A protein surface that mixes positive charge with exposed loops poses a particular problem: a partner must pair with flexible charged side chains, satisfy backbone groups otherwise served by water, and still bury some nonpolar surface. The large ribosomal subunit protein uL18 from Mycoplasmatota offers such a site. The effects described here come from computed structures and rankings, not measurements, and real binding may differ.

The target sequence is: MAKLSRNQARKAKNLKIRTKITGTAERPRLSVFRSHMNFSAQLIDDSKSITIVGITTAKKGSKEYHGNIKSAHELGLKFAKMIKEKNVSKIVFDRSGYLYHGRVKAFAEALRSEGIEF

The starting design, a 65-residue minibinder, is: SAYMERMLMILLKKIRKYAKTHPVSEENRRLLERLERKLQNGEADYHDLYDAYDLFEEIKMENAQ

Folding the sequences together gives this model.
């Protein structure tokens, strides 16, 4: 696997600096990660540098494909329940540089359908 | 990488072929054009490949009604 080019690394760093998104205990940051086979998310309290709760489609020892819109939507429904169990209803959605469509959009819309505000 | 760019090119051609015979929403048409431009300009990366996979799935879902 090749590392990012010098230009790509500089662009990624500059974008993160310019658009730094932070969360608090009252309105945590929800960060997503999209891979070929899986989707995951974390709810983060940046003030304490902790992950409140996280979720993933990946399972230990499984090579099952979850790189699709249906799996992301289902994960969003489950994660919304976990978020509410932590007494959180408002978040800052961190797209992590992804476009708002496909899996990212389906996950986000599932959260909103369950009453998560952002 | 050369491999990612080849895979994206093949996928975008499949999507464009499908779009010639099936309705595509304006939003998804604009995204297709954006991805095609990024590939042409040498600006594409793995995020664009994953966006293309999601786009194709969205277009197919729109036509499955």
């Amino acid at each position: 696997m090749a590392k990012l080019s010098r230009n790509q690394a500089r662009k990624a760093k500059n974008l993160k600096i310019r658009t730094k998104i932070t969360g608090t205990a009252e309105r945590p940051r929800l960060s997503v990660f999209r891979s070929h086979m899986n989707f995951s998310a974390q709810l983060i309290d940046d003030s304490k540098s902790i992950t409140i709760v996280g979720i993933t489609t990946a399972k230990k020892g499984s090579k099952e494909y979850h790189g699709n819109i249906k799996s992301a939507h289902e994960l969003g429904l489950k994660f919304a329940k976990m978020i509410k169990e932590k007494n959180v209803s408002k978040i800052v959605f961190d797209r992590s540089g992804y476009l708002y469509h496909g899996r990212v959009k389906a996950f986000a819309e599932a959260l909103r359908s369950e009453g998560i505000e952002f | 990488s050369a491999y990612m760019e080849r895979m994206l090119m093949i996928l975008l051609k499949k999507i464009r072929k499908y779009a010639k015979t099936h309705p595509v929403s304006e939003e998804n048409r604009r995204l297709l054009e954006r991805l095609e431009r990024k590939l042409q300009n040498g600006e594409a990366d793995y995020h664009d490949l994953y966006d293309a996979y999601d786009l194709f799935e969205e277009i197919k879902m729109e036509n499955a009604q």

The binder engages mainly through its third helix. There, Asp51 forms a salt bridge with target Arg34 and a hydrogen bond with target His101, while Asp54 pairs with target Arg34 and Arg103. His47, Tyr50, Glu57, Glu58 and Met61 extend the contact along this helix. From the second helix, binder Leu31 and Arg34 rest against target His101 and Leu99, respectively. Every substitution is in the binder, and each variant is compared with the reference, the best design up to that point.

The variant Tyr50→Glu ranks worse than the starting design. In the reference, the tyrosine lies against target Arg34, Ser35 and His36; with glutamate, the model finds no reliable binding arrangement. A carboxylate looks suited to this basic neighborhood, but in this sequence it apparently does not make up for the lost ring.

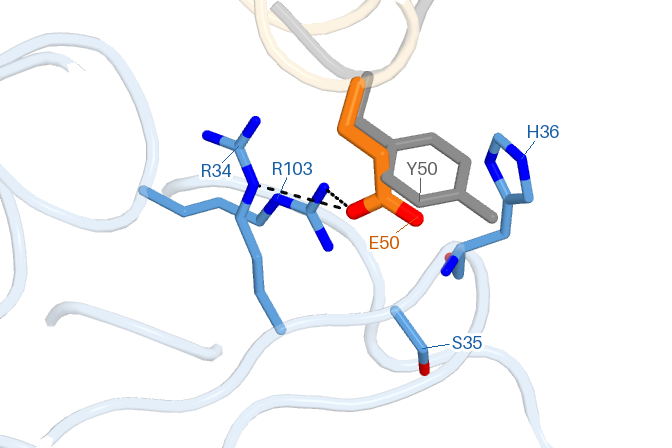
Tyr50→Glu beside target Arg34, Ser35, His36 and Arg103, with the old side chain gray, the new one orange and target residues blue. The close-ups each come from a single predicted structure, whose polar contacts are dashed; the text counts only contacts that most of the models share.

Glu58→Asp gives a predicted loss. The glutamate hydrogen-bonds to target His101 and the backbone of Gly102, whereas the variant's placement is uncertain. Aspartate keeps the charge but is one methylene shorter, so it may fail to reach both partners.

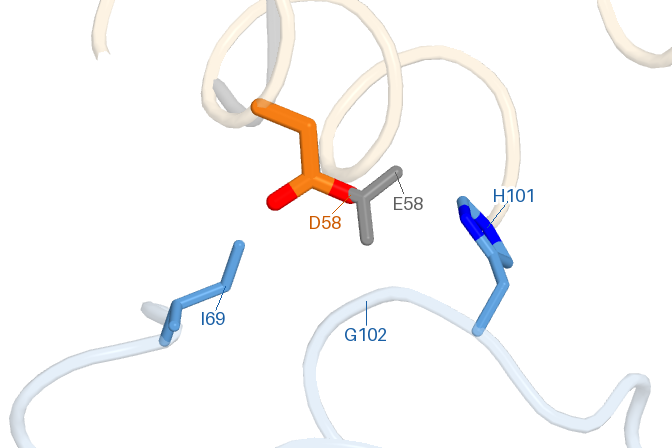
Glu58→Asp with target Ile69, His101 and Gly102.

With Leu55→Phe, predicted affinity is lower. This third-helix leucine only grazes target His101, and the variant cannot be docked with confidence. So slight a contact explains little, although the larger ring might crowd the edge of the interface or the binder's own helices.

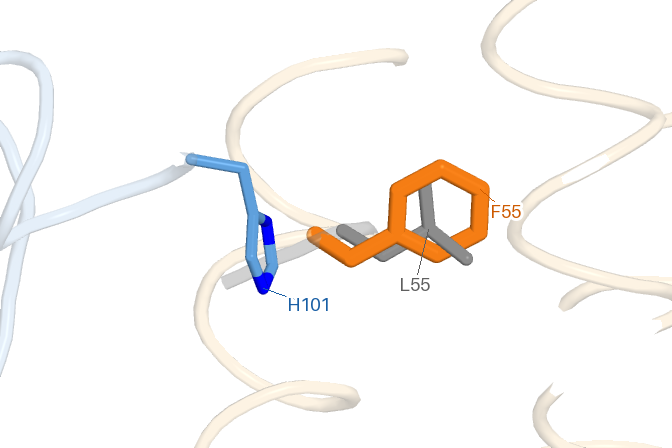
Leu55→Phe near target His101, superimposed on the reference pose.

Tyr50→His is predicted to be deleterious. Histidine retains an aromatic ring, but a smaller and more polar one, which may cover target Arg34, Ser35 and His36 less well. No dependable complex emerges to confirm this.

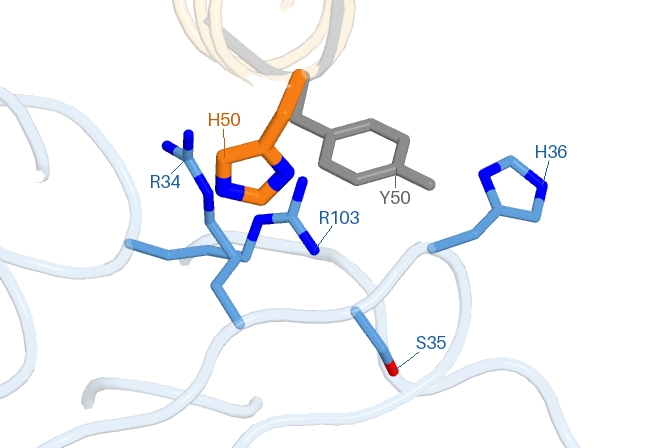
Tyr50→His with target Arg34, Ser35, His36 and Arg103, superimposed on the reference pose.

The Glu57→Leu variant is predicted to bind more weakly. Glu57 lies against target Asn68 and Ile69 and hydrogen-bonds to the Ile69 backbone. Leucine could offer nonpolar contact but cannot accept that bond, a plausible reason why the modelled complex becomes uncertain.

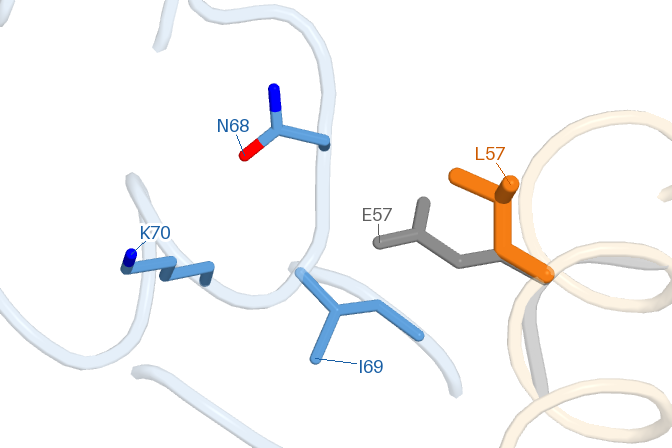
Glu57→Leu with target Asn68, Ile69 and Lys70, superimposed on the reference pose.

Glu57→Gly also ranks worse, and its orientation on the target is unresolved. Removing the side chain gives up both the packing and the hydrogen bond, and glycine tends to destabilize helices. Excess bulk is therefore unlikely to be the whole explanation for the leucine result.

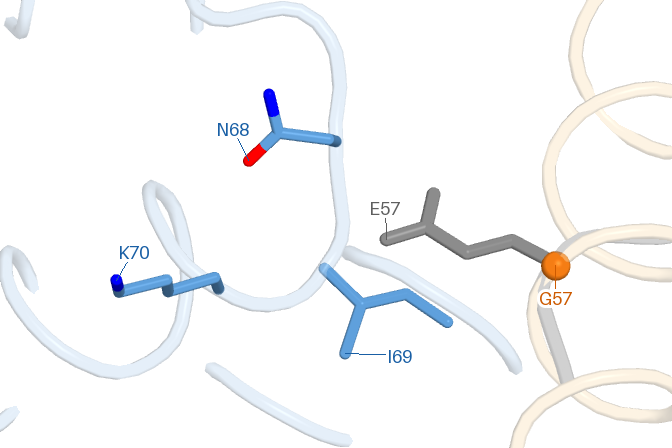
Glu57→Gly with target Asn68, Ile69 and Lys70, superimposed on the reference pose.

The double substitution Leu11→Val/His47→Asn yields a predicted gain and becomes the reference. Position 11, in the first helix, makes no persistent contact with the target as either residue. Asn47 does what the histidine did, packing against target Tyr98 and bonding through its own backbone to target Arg34. These unchanged contacts do not explain the gain, and neither substitution can be credited alone.

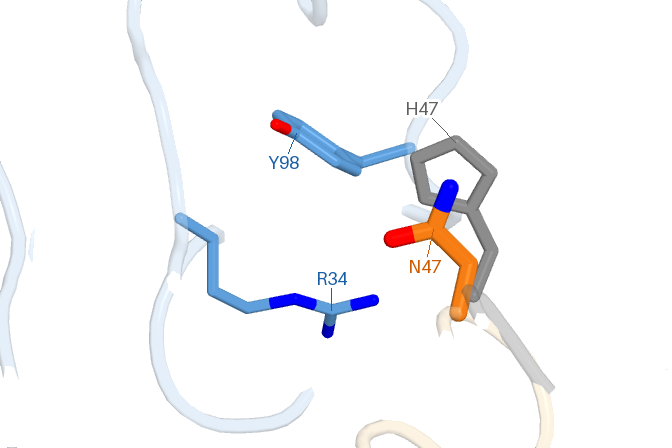
His47→Asn with target Arg34 and Tyr98.

Glu57→Val brings a large predicted loss against this new reference, with no well-defined complex. Valine cannot reproduce the hydrogen bond to the backbone of target Ile69, and its short, β-branched side chain probably also fits poorly against Asn68.

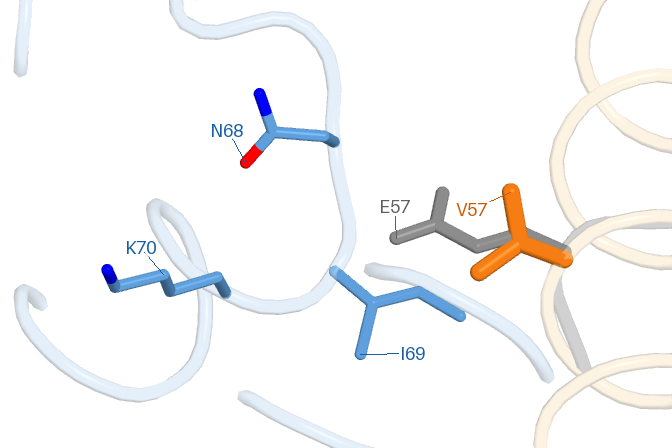
Glu57→Val with target Asn68, Ile69 and Lys70, superimposed on the reference pose.

Leu55→Val is predicted to bind more tightly and is carried forward. Like leucine, valine makes only glancing contact with target His101, so no new interaction accounts for the result. Together with the phenylalanine variant, it suggests that less bulk suits this position, perhaps by letting neighboring residues settle against the target.

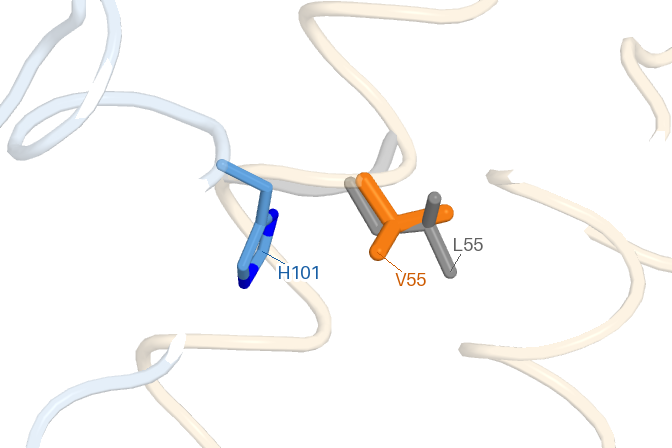
Leu55→Val near target His101, with the earlier binder superimposed on the new pose.

For Glu57→Trp, predicted affinity is much lower and the binding geometry is uncertain. The indole offers ample surface for target Asn68 and Ile69, but it cannot stand in for a carboxylate as a hydrogen-bond acceptor. Added surface seems no substitute for that polar contact.

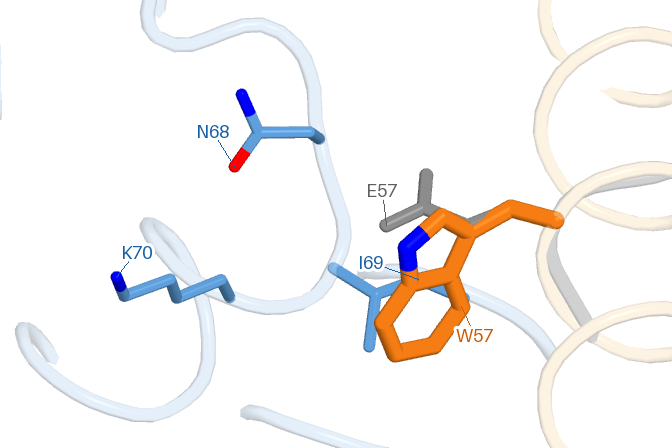
Glu57→Trp with target Asn68, Ile69 and Lys70, superimposed on the reference pose.

Glu58→Met ranks far worse, leaving no convincing placement. In the current reference, Glu58 packs against target Ile69 and Gly102 as well as hydrogen-bonding to His101 and the Gly102 backbone. Methionine has the reach without the carboxylate, while aspartate had the carboxylate without the reach, so the position appears to need both.

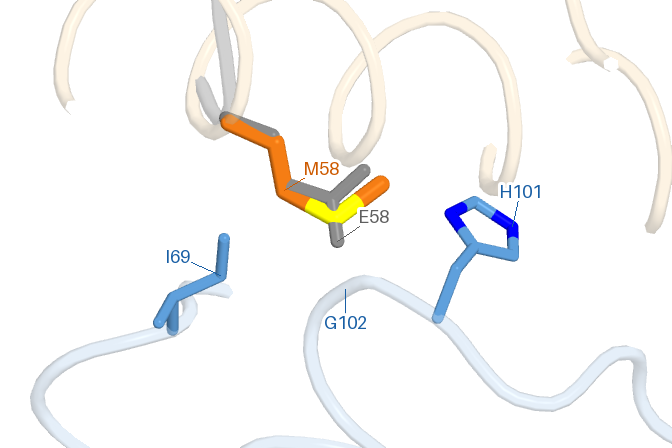
Glu58→Met with target Ile69, His101 and Gly102, superimposed on the reference pose.

Asp45→Asn/Met61→Ser is predicted to be strongly deleterious, and the model no longer settles on a complex. Asp45, in a binder loop, has no lasting target contact, whereas Met61 packs against target Ile69. Serine would give up much of that hydrophobic contact, but the lost negative charge at position 45 could also matter, and the two effects cannot be separated.

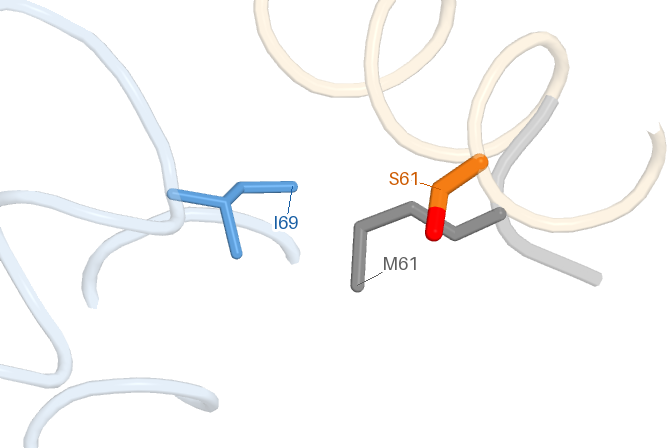
Met61→Ser with target Ile69.

The Glu57→Met variant is predicted to bind far more weakly. Methionine is unbranched, flexible and close to glutamate in length, so it could in principle lie along target Asn68 and Ile69. That no reliable pose results points again to the carboxylate and its bond to the Ile69 backbone.

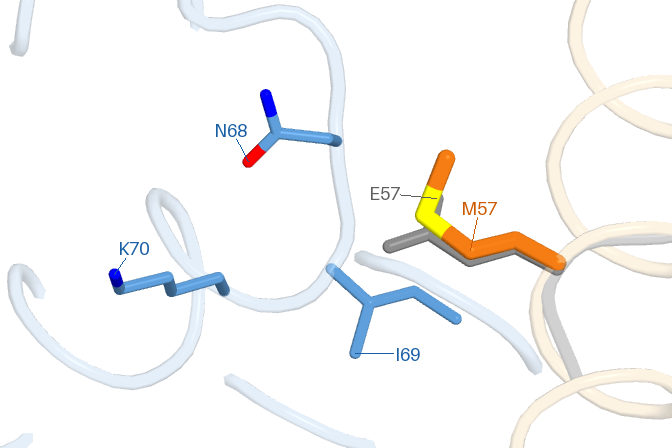
Glu57→Met with target Asn68, Ile69 and Lys70, superimposed on the reference pose.

A large predicted loss follows Glu5→Ile/Tyr50→Leu, and the variant's position on the target is unclear. Glu5, in the first helix, has no regular target contact. Leucine at position 50 replaces the ring lying on target Arg34, Ser35 and His36 with a purely nonpolar group, which may suit that polar patch poorly, though the first-helix substitution could share the blame.

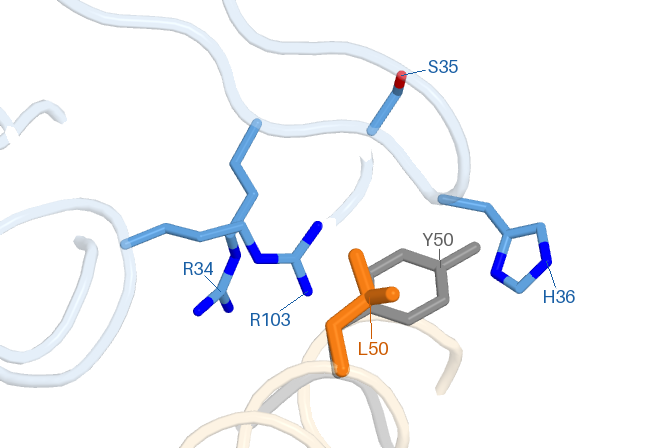
Tyr50→Leu with target Arg34, Ser35, His36 and Arg103, superimposed on the reference pose.

Tyr50→Glu, now made alongside Val11, Asn47 and Val55, ranks far better and becomes the reference. The glutamate gives up tyrosine's packing on target Arg34 and Ser35 but keeps contact with His36 and adds a hydrogen bond to it. It also forms a salt bridge with target Arg103, to which its backbone hydrogen-bonds as well. These polar contacts plausibly explain the gain, yet the same substitution ranked worse in the starting design. The intervening substitutions may allow the carboxylate to be used, although the contacts do not show how. A substitution rejected in one background can be worth retesting in another.

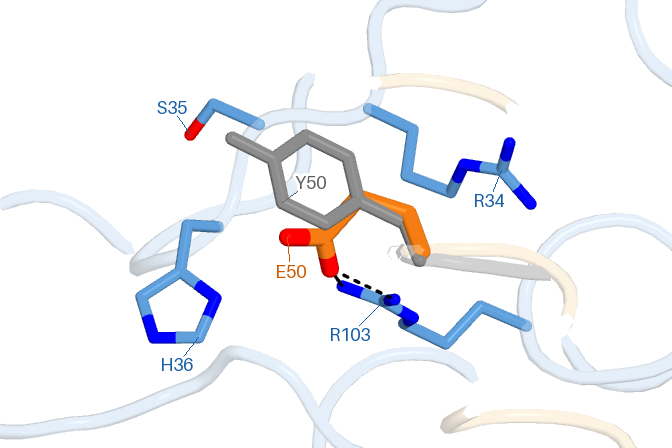
Tyr50→Glu with target Arg34, Ser35, His36 and Arg103.

Repeated on this reference, Glu57→Met again gives much lower predicted affinity and an unresolved complex. Glu57 still packs on target Asn68 and Ile69 and bonds to the Ile69 backbone, and the new contacts at position 50 apparently cannot compensate for its removal.

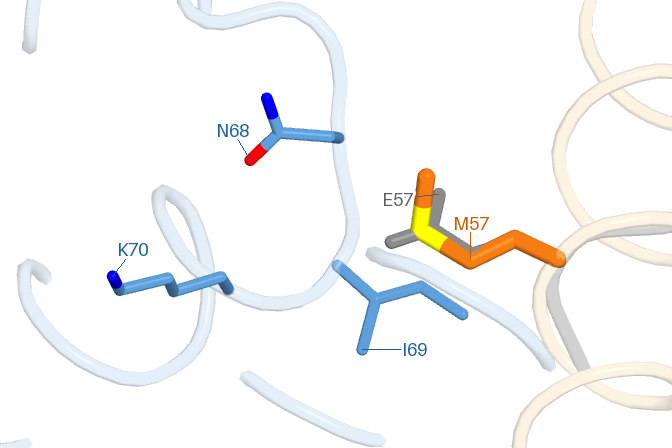
Glu57→Met with target Asn68, Ile69 and Lys70, superimposed on the Glu50 reference pose.

Glu27→Asp is predicted to be neutral, and the reference is retained. This second-helix glutamate only brushes target Tyr100 and Lys105, and the shorter aspartate has no consistent contact. Those peripheral interactions seem to contribute little.

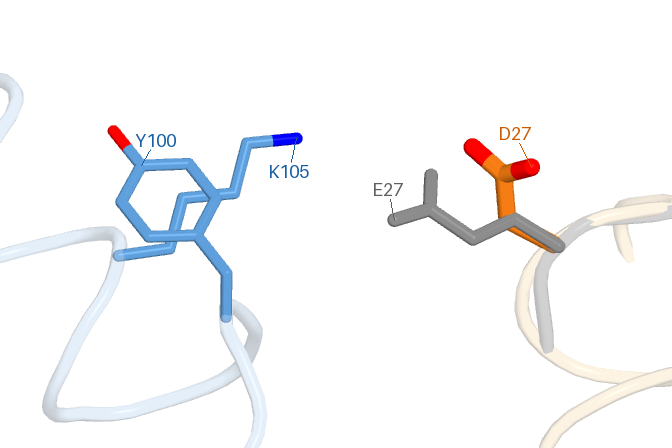
Glu27→Asp near target Tyr100 and Lys105.

The best design overall carries Leu11→Val/His47→Asn/Tyr50→Glu/Leu55→Val. It ranks far better than the start and has a confidently modelled interface, in which binder Tyr53 also packs against target His36.

Its sequence is: SAYMERMLMIVLKKIRKYAKTHPVSEENRRLLERLERKLQNGEADYNDLEDAYDVFEEIKMENAQ

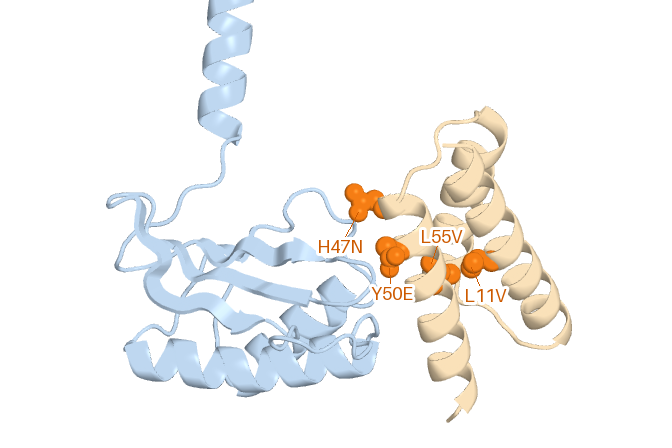
The final complex, with the target pale blue, the binder pale orange and side chains that differ from the start as orange spheres.

For this target, the predictions favor a helix that presents carboxylates to the arginines, histidines and exposed loop backbone. Binder Asp51 and Asp54 pair with target Arg34, and Asp54 also with Arg103, although neither was varied. Glutamate at position 50 adds bonds to target His36 and Arg103, but is favored only in the background containing Val11, Asn47 and Val55. Glu57 is preferred over every replacement tried, probably for its bond to the target Ile69 backbone, and position 58 appears to need glutamate's full length to reach target His101 and Gly102.

Around this polar core, binder Leu31, Arg34, Asn47 and Met61 pack against target His101, Leu99, Tyr98 and Ile69, respectively, and position 55 does best with a small hydrophobic side chain. The predictions argue against bulk at position 55, shortening Glu58, and trading Glu57 or Glu58 for nonpolar residues, even ones of similar size.